User: The target is the type VI secretion system lipoprotein TssJ from Amaricoccus.

Target sequence: MTMRRRDFLVTAAASGLLAGCGGDEPPPPPGPTIVNVMVTGTPGMNPGPDGTDRPLTLFLLRLKETTAFEAADLYAAQADPAAAAGAGLIGMDQLVIPPGGSGAKSLTFEPEATALGLLAFPRDPAGRVWRLVAPVTPHQVTTAKVTLGPGGIVLEMS

Starting binder: MKEELRELMKMAEELIKNPKSEKLQKKLEDALEEFLDEFGKKIGKAIAQEIEDAFNDGIIFLDEKYFDEFHFVLSRALNIVKRAEQ

Predicted complex (target, then binder):
């Protein structure tokens, strides 16, 4: 009887739905997307009024799209780095690099996060690269080597 | 919470004018700790985390007496709060 089968399926379907708990597990999901960011500060990275370098913050953005980030105005981005990425922002981290120092941070990228955005705002940004973006290969462990120097941000993905 | 951040910014501005004042620096440090404690109790976890991240990484500027740079940390925190309160 069609009605009793539908009624039976509703009450017994919970058992049928649970039958998938045994036997054959699906293939393991693809591995996580990890970017190991390694940052080095070099002379000239952020000179103050006396000519000596100050610490510099590197902002690390996990992005699902890059349009707003790439269009952001320097001063707007400096005032609110997270807001500058707009709807493309999945998450943001920071590293403060002392003069001549280094830092590292391991980032786990969400499945929808496809790009790494970098922002740094030295006291005098003129002629310096203050913004970069790079695609992130999913399901791999990638190293992002970042250098902060007189020309601004330099990035090498590997 | 904007008013508390503006008061912290005023303290940082006075410290920029008087960078050797250990009393002013200690006062700012104590006020910041109180702000972060109160802030964490009152607001949504996402905004609280964004503010905490800014200060967890930015506190080195205050510790190492880079008071101009710490003032920028406070200014960014204020903009986060303004965004959240819209």

Expert: All structures and binding effects discussed here are computed, not measured.

User: The first trial pairs I60H with E69G. What happens?

Expert: Binder I60 rests against target V96, while binder E69 lies along target R54 and forms salt bridges with R54 and R123. The variant is a far poorer predicted binder, with no reliable placement on the target. Losing a hydrophobic contact and a charge anchor together may be too much, though their shares cannot be separated.

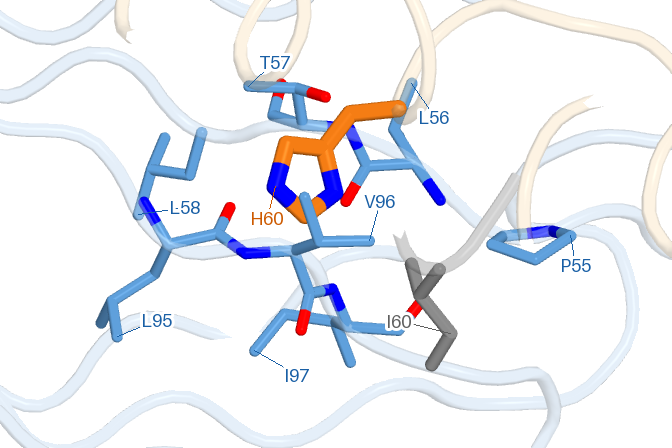
I60H overlaid on the earlier pose near target P55, T57 and V96, with the old side chain gray, the new one orange and target residues blue. Dashes in these pictures mark polar contacts in a single prediction; some don't hold up in repeat predictions, and the text doesn't count them.

User: What about R83Q?

Expert: Binder R83 forms a salt bridge with target D80. The predicted effect is strongly negative, and the binder finds no convincing position. Glutamine is shorter and neutral, which suggests that arginine's charge and reach help secure the complex.

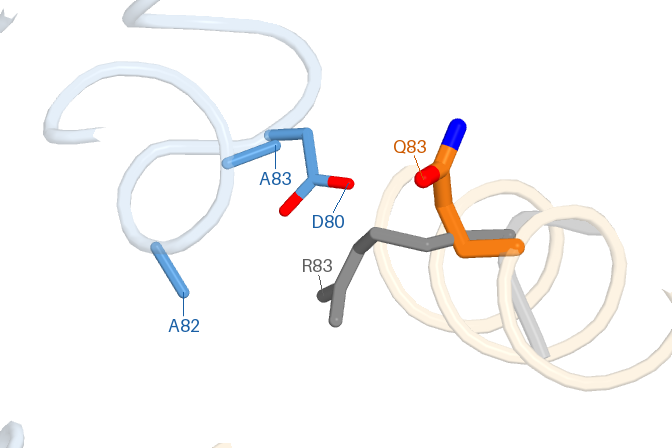
R83Q overlaid on the earlier pose beside target D80, A82 and A83.

User: And D57E?

Expert: Binder D57, in helix 3, touches target Q94. This variant is predicted to bind much more tightly and becomes the running best. E57 hydrogen-bonds to target T57 and Q94 and lies against T57 and V96, so the extra methylene probably brings the carboxylate within reach of both polar partners.

Elsewhere, binder D53 gains packing and a backbone hydrogen bond with target Q94, and binder R76 bonds to the backbone of target Q78. Binder F61 loses touch with target V96, and binder D68 gives up its salt bridge to target R123.

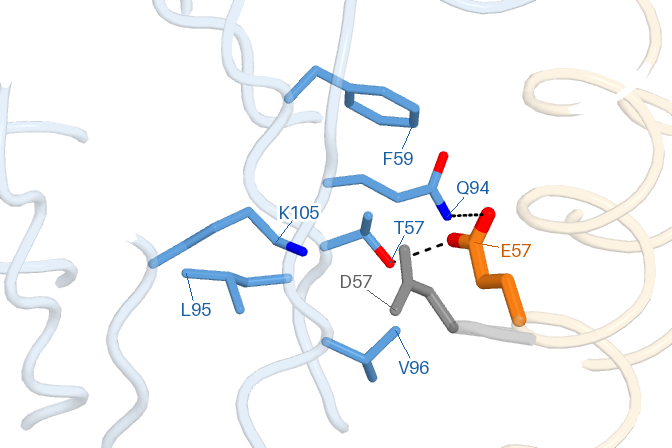
D57E with target T57, Q94 and V96.

User: With E57 in place, how does F61Y fare?

Expert: The ring of binder F61 sits against target P55. Tyrosine makes a poorer predicted binder. It keeps that packing and hydrogen-bonds to the P55 backbone, but binder R76 loses its bond to target Q78. Accommodating the hydroxyl may disturb the fit elsewhere.

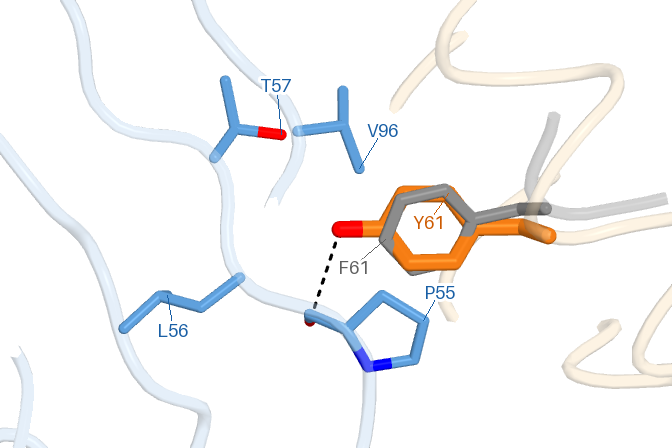
F61Y near target P55, T57 and V96.

User: What do F61M and E69L do together?

Expert: Binder F61 covers target P55, and binder E69 pairs with target R54 and R123. Binding is predicted to be much weaker. M61 makes no lasting contact, L69 touches P55 instead of the arginines, and the binder shifts. Binder E50 now meets target F59 and binder K65 meets target R54, while binder D53 trades its packing and backbone bond with target Q94 for a different hydrogen bond. Losing the ring, the charge or both could explain the drift.

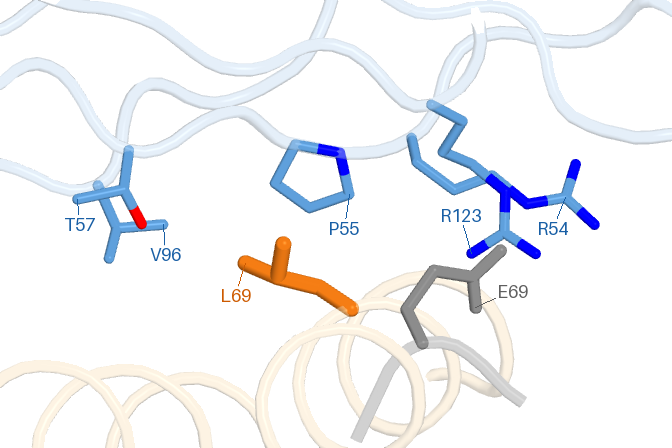
E69L with target R54, P55 and R123.

User: Next, D53Y with N79F?

Expert: Binder D53 packs against target Q94 and shares a backbone hydrogen bond with it, while binder N79 bonds to the backbone of target A79. The predicted effect is large and negative, leaving no dependable binding arrangement. Two bulky rings may crowd sites suited to small polar residues, but neither mutation is tested alone.

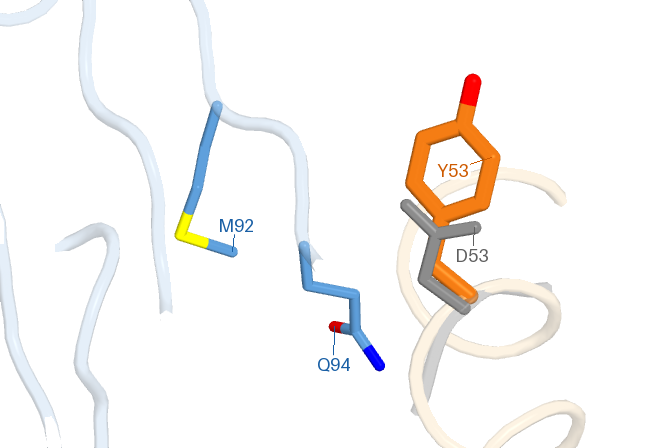
D53Y near target M92 and Q94.

User: How about A54H?

Expert: Binder A54 only grazes target Q94. With histidine, the design is predicted to bind more weakly. H54 still just brushes Q94, and binder D68 gains salt bridges to target R54 and R123. These contacts do not explain the decline.

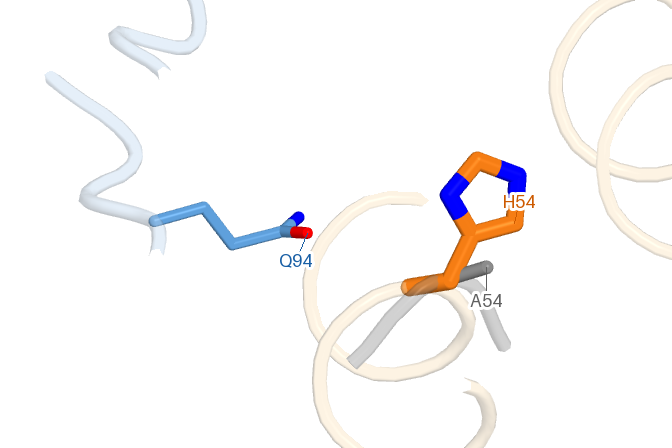
A54H beside target Q94.

User: What comes of R83I?

Expert: In the running best, binder R83 pairs with target D80 and leans on target A83. Isoleucine gives a much poorer predicted binder, whose position on the target is uncertain. Like glutamine, it cannot form the salt bridge, and hydrophobic bulk appears to be no substitute.

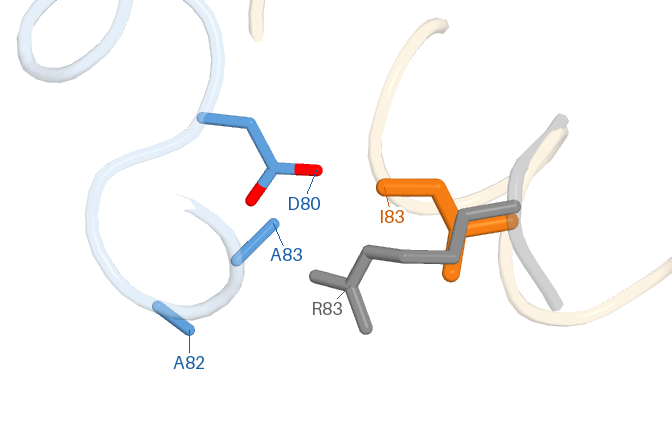
R83I overlaid on the earlier pose near target D80, A82 and A83.

User: And F61L combined with R83H?

Expert: These replace the binder's ring on target P55 and its arginine at target D80 and A83. The pair is predicted to bind far more weakly. The binder docks differently, with L61 making no stable contact and H83 packing and hydrogen-bonding with target Y75. Histidine is short and mostly neutral, so the result fits a need for the D80 salt bridge, although F61L may contribute.

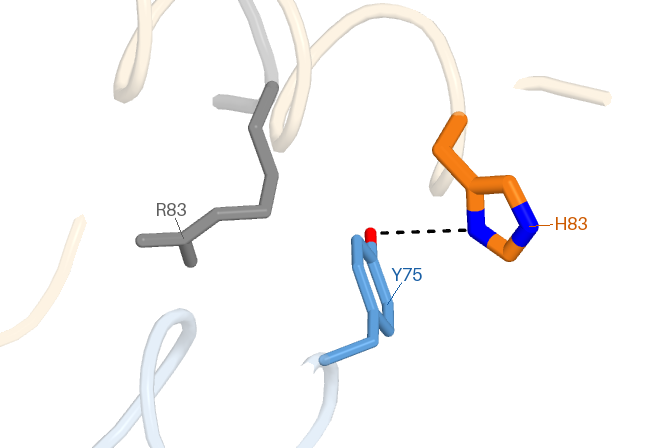
R83H beside target Y75, with the old binder overlaid on the new pose.

User: What happens with I60V and E69D?

Expert: Binder I60 contacts target V96, and binder E69 bridges target R54 and R123. The predicted effect is negative. V60 hardly reaches V96, whereas D69 keeps both salt bridges and packs against both arginines. The thinner hydrophobic contact is a plausible cause, but shortening the acid could also matter.

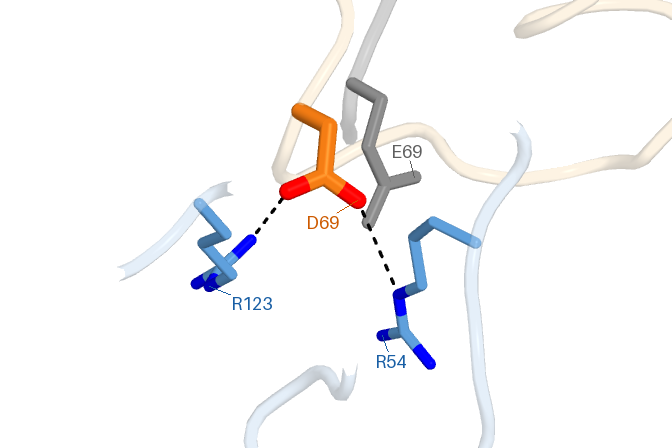
E69D with target R54 and R123.

User: What does E50I do?

Expert: Binder E50 sits close to target D80, another negative charge. The mutation yields a far poorer predicted binder. I50 settles against target F59, and the binder adopts a different pose. Removing an apparent repulsion is therefore no sure gain: a hydrophobic side chain here may favor a competing, less suitable arrangement.

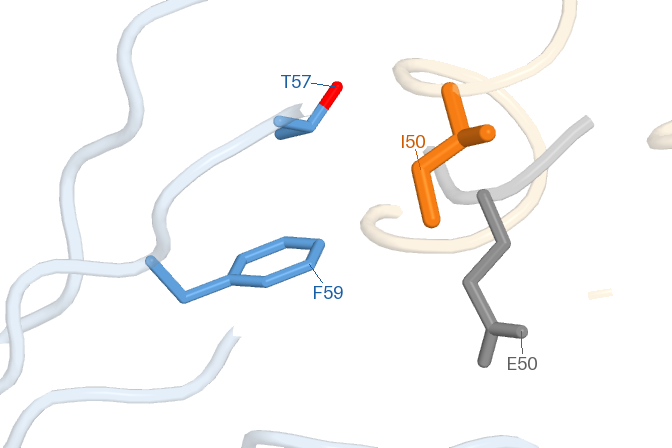
E50I near target T57 and F59, with the old binder overlaid on the new pose.

User: And D68E?

Expert: Binder D68 has no consistent partner in the running best. Weaker binding is predicted for the longer acid. E68 reaches target R123 to form a salt bridge, but binder R76 loses its bond to target Q78 and binder R83 its packing on target A83. The new pairing may come at the expense of the fit further along helix 4.

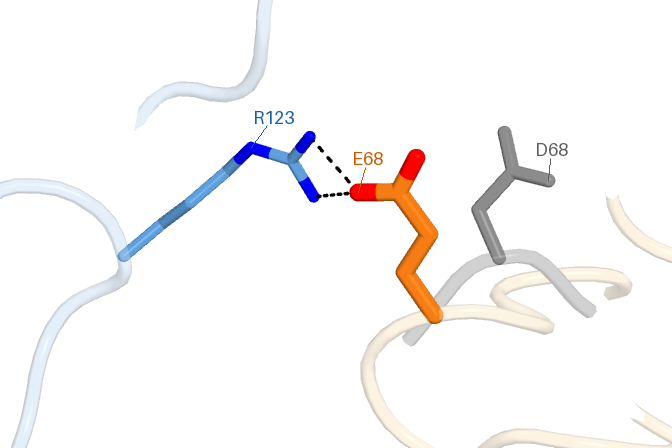
D68E beside target R123.

User: How do D53Q and I80M fare together?

Expert: Binder D53 has packing and a backbone bond with target Q94, while binder I80 scarcely touches target D80. The predicted effect is strongly negative, and no trustworthy pose emerges. A longer residue at 53 might fit badly, or methionine might alter the binder's own packing; this trial cannot distinguish them.

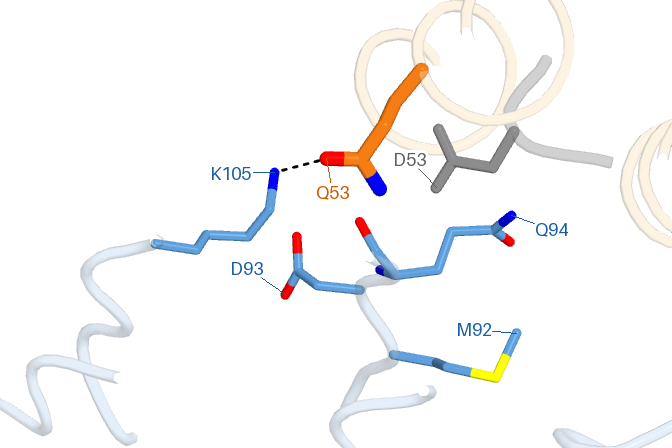
D53Q near target D93, Q94 and K105.

User: What about D53E alone?

Expert: This also changes the binder residue lying against target Q94. It is a poorer predicted binder. E53 keeps the existing contacts and adds a hydrogen bond to the Q94 backbone and a salt bridge to target K105, but approaches the like charge of target D93. Binder D68 pairs with target R123, while binder R76 and R83 lose their contacts with target Q78 and A83, respectively. Repulsion and a disturbed helix 4 may outweigh the gains.

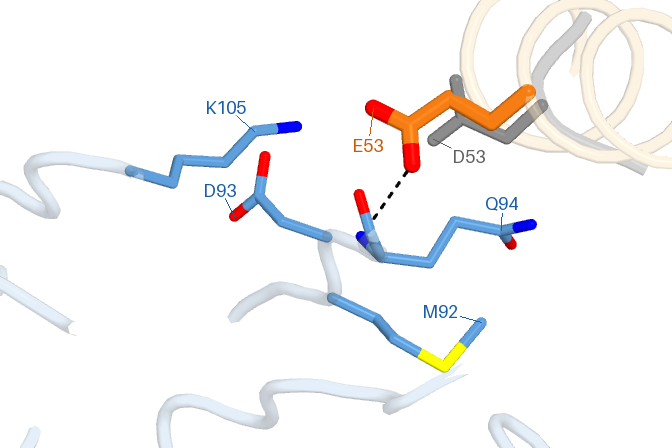
D53E with target D93, Q94 and K105.

User: Next, E57P with R76K?

Expert: Binder E57 hydrogen-bonds to target T57 and Q94 and touches T57 and V96. Binder R76 lies against target F59 and P81 and bonds to the Q78 backbone. The variant is predicted to bind much more weakly. In its changed pose, P57 has no persistent contact and K76 merely rests on Q78. Proline removes the carboxylate and may bend helix 3, while lysine lacks arginine's flat guanidinium group; either could be responsible.

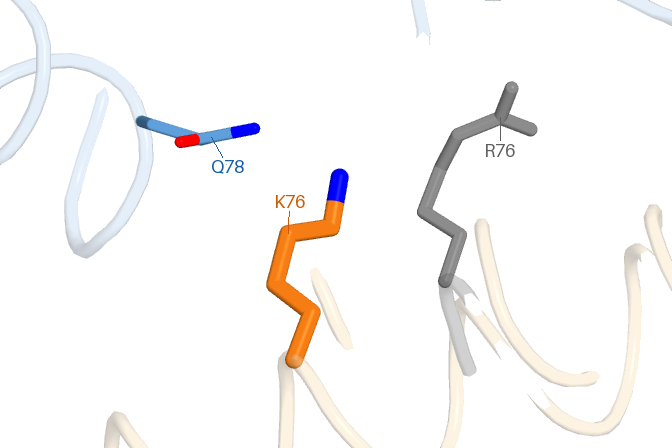
R76K beside target Q78, with the old binder overlaid on the new pose.

User: What about K10R with A46L?

Expert: Neither binder K10, in helix 1, nor binder A46, in helix 3, makes regular contact with the target. The predicted effect is positive, and both mutations join E57 in the running best. L46 packs against target G91, while R10 still has no partner on the target. Leucine plausibly covers the surface left open by glycine's lack of a side chain, but no variant separates its effect from that of K10R.

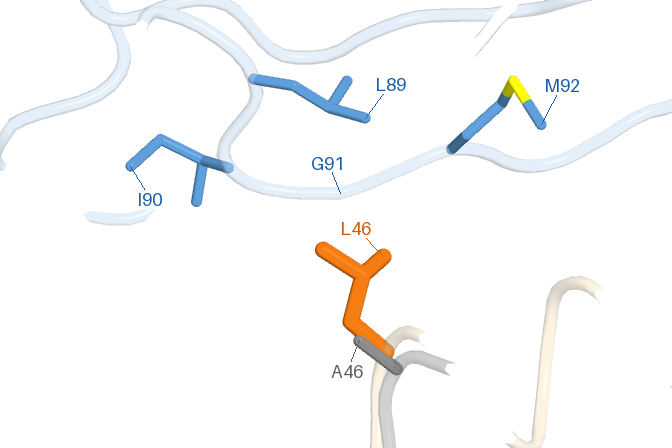
A46L near target I90, G91 and M92.

User: On that background, what do A54H and F61Y do?

Expert: Binder A54 now has no sustained target contact, and binder F61 rests on target P55. The combination is a much poorer predicted binder. H54 meets target F59, Y61 stays on P55, and binder D68 pairs with target R123. However, binder E50 loses contact with target A82, and binder R76 loses both target F59 and Q78. Histidine may displace R76 from F59, though each mutation is also unfavorable alone on the earlier background.

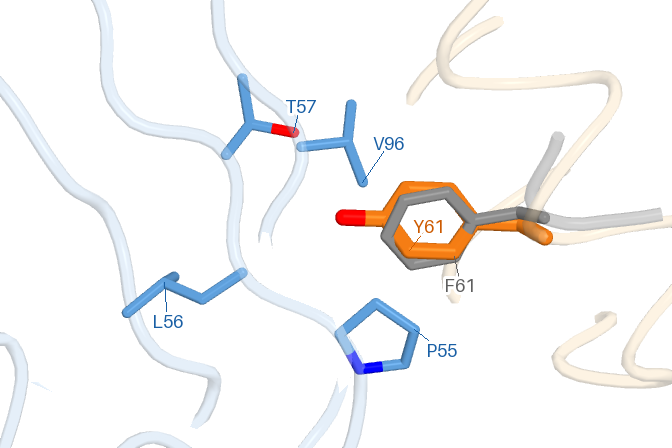
F61Y near target P55, T57 and V96.

User: Which design is best overall, and what does this target want?

Expert: The best carries K10R, A46L and D57E. It is predicted to bind much more tightly than the starting design, with a confidently modelled interface.

Final binder: MKEELRELMRMAEELIKNPKSEKLQKKLEDALEEFLDEFGKKIGKLIAQEIEDAFNEGIIFLDEKYFDEFHFVLSRALNIVKRAEQ

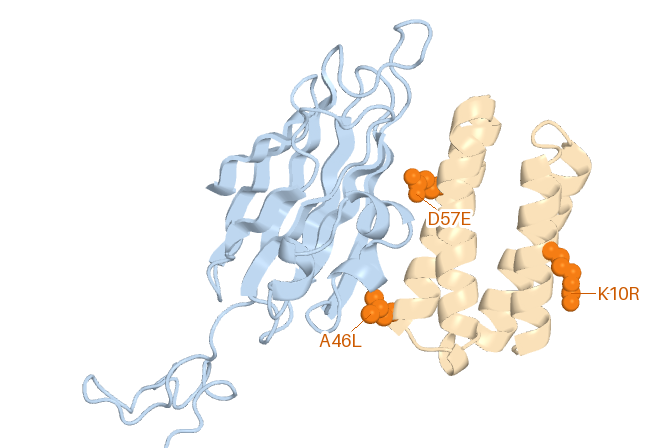
The final complex, with the target pale blue, the binder pale orange and side chains that differ from the start as orange spheres.

On binder helix 3, the predictions favor glutamate at 57, long enough to hydrogen-bond with target T57 and Q94, and a compact aspartate at 53 against Q94. They favor isoleucine at 60 on target V96, phenylalanine at 61 on target P55, and probably leucine at 46 over target G91. Binder Y66, never varied, adds packing on target R54 and P55.

On binder helix 4, the clearest preference is for arginine at 83, paired with target D80. The best design also keeps an acid at 69 for target R54 and R123, arginine at 76 for target F59, Q78 and P81, and asparagine at 79 for the backbone of target A79, although these three positions change only alongside others.

The predictions argue against removing the charge at binder position 83, placing isoleucine at 50, histidine at 54 or tyrosine at 61, and lengthening the acids at 53 or 68. Extra salt bridges and hydrogen bonds are worth little if they cost existing contacts, such as those of binder R76 and R83.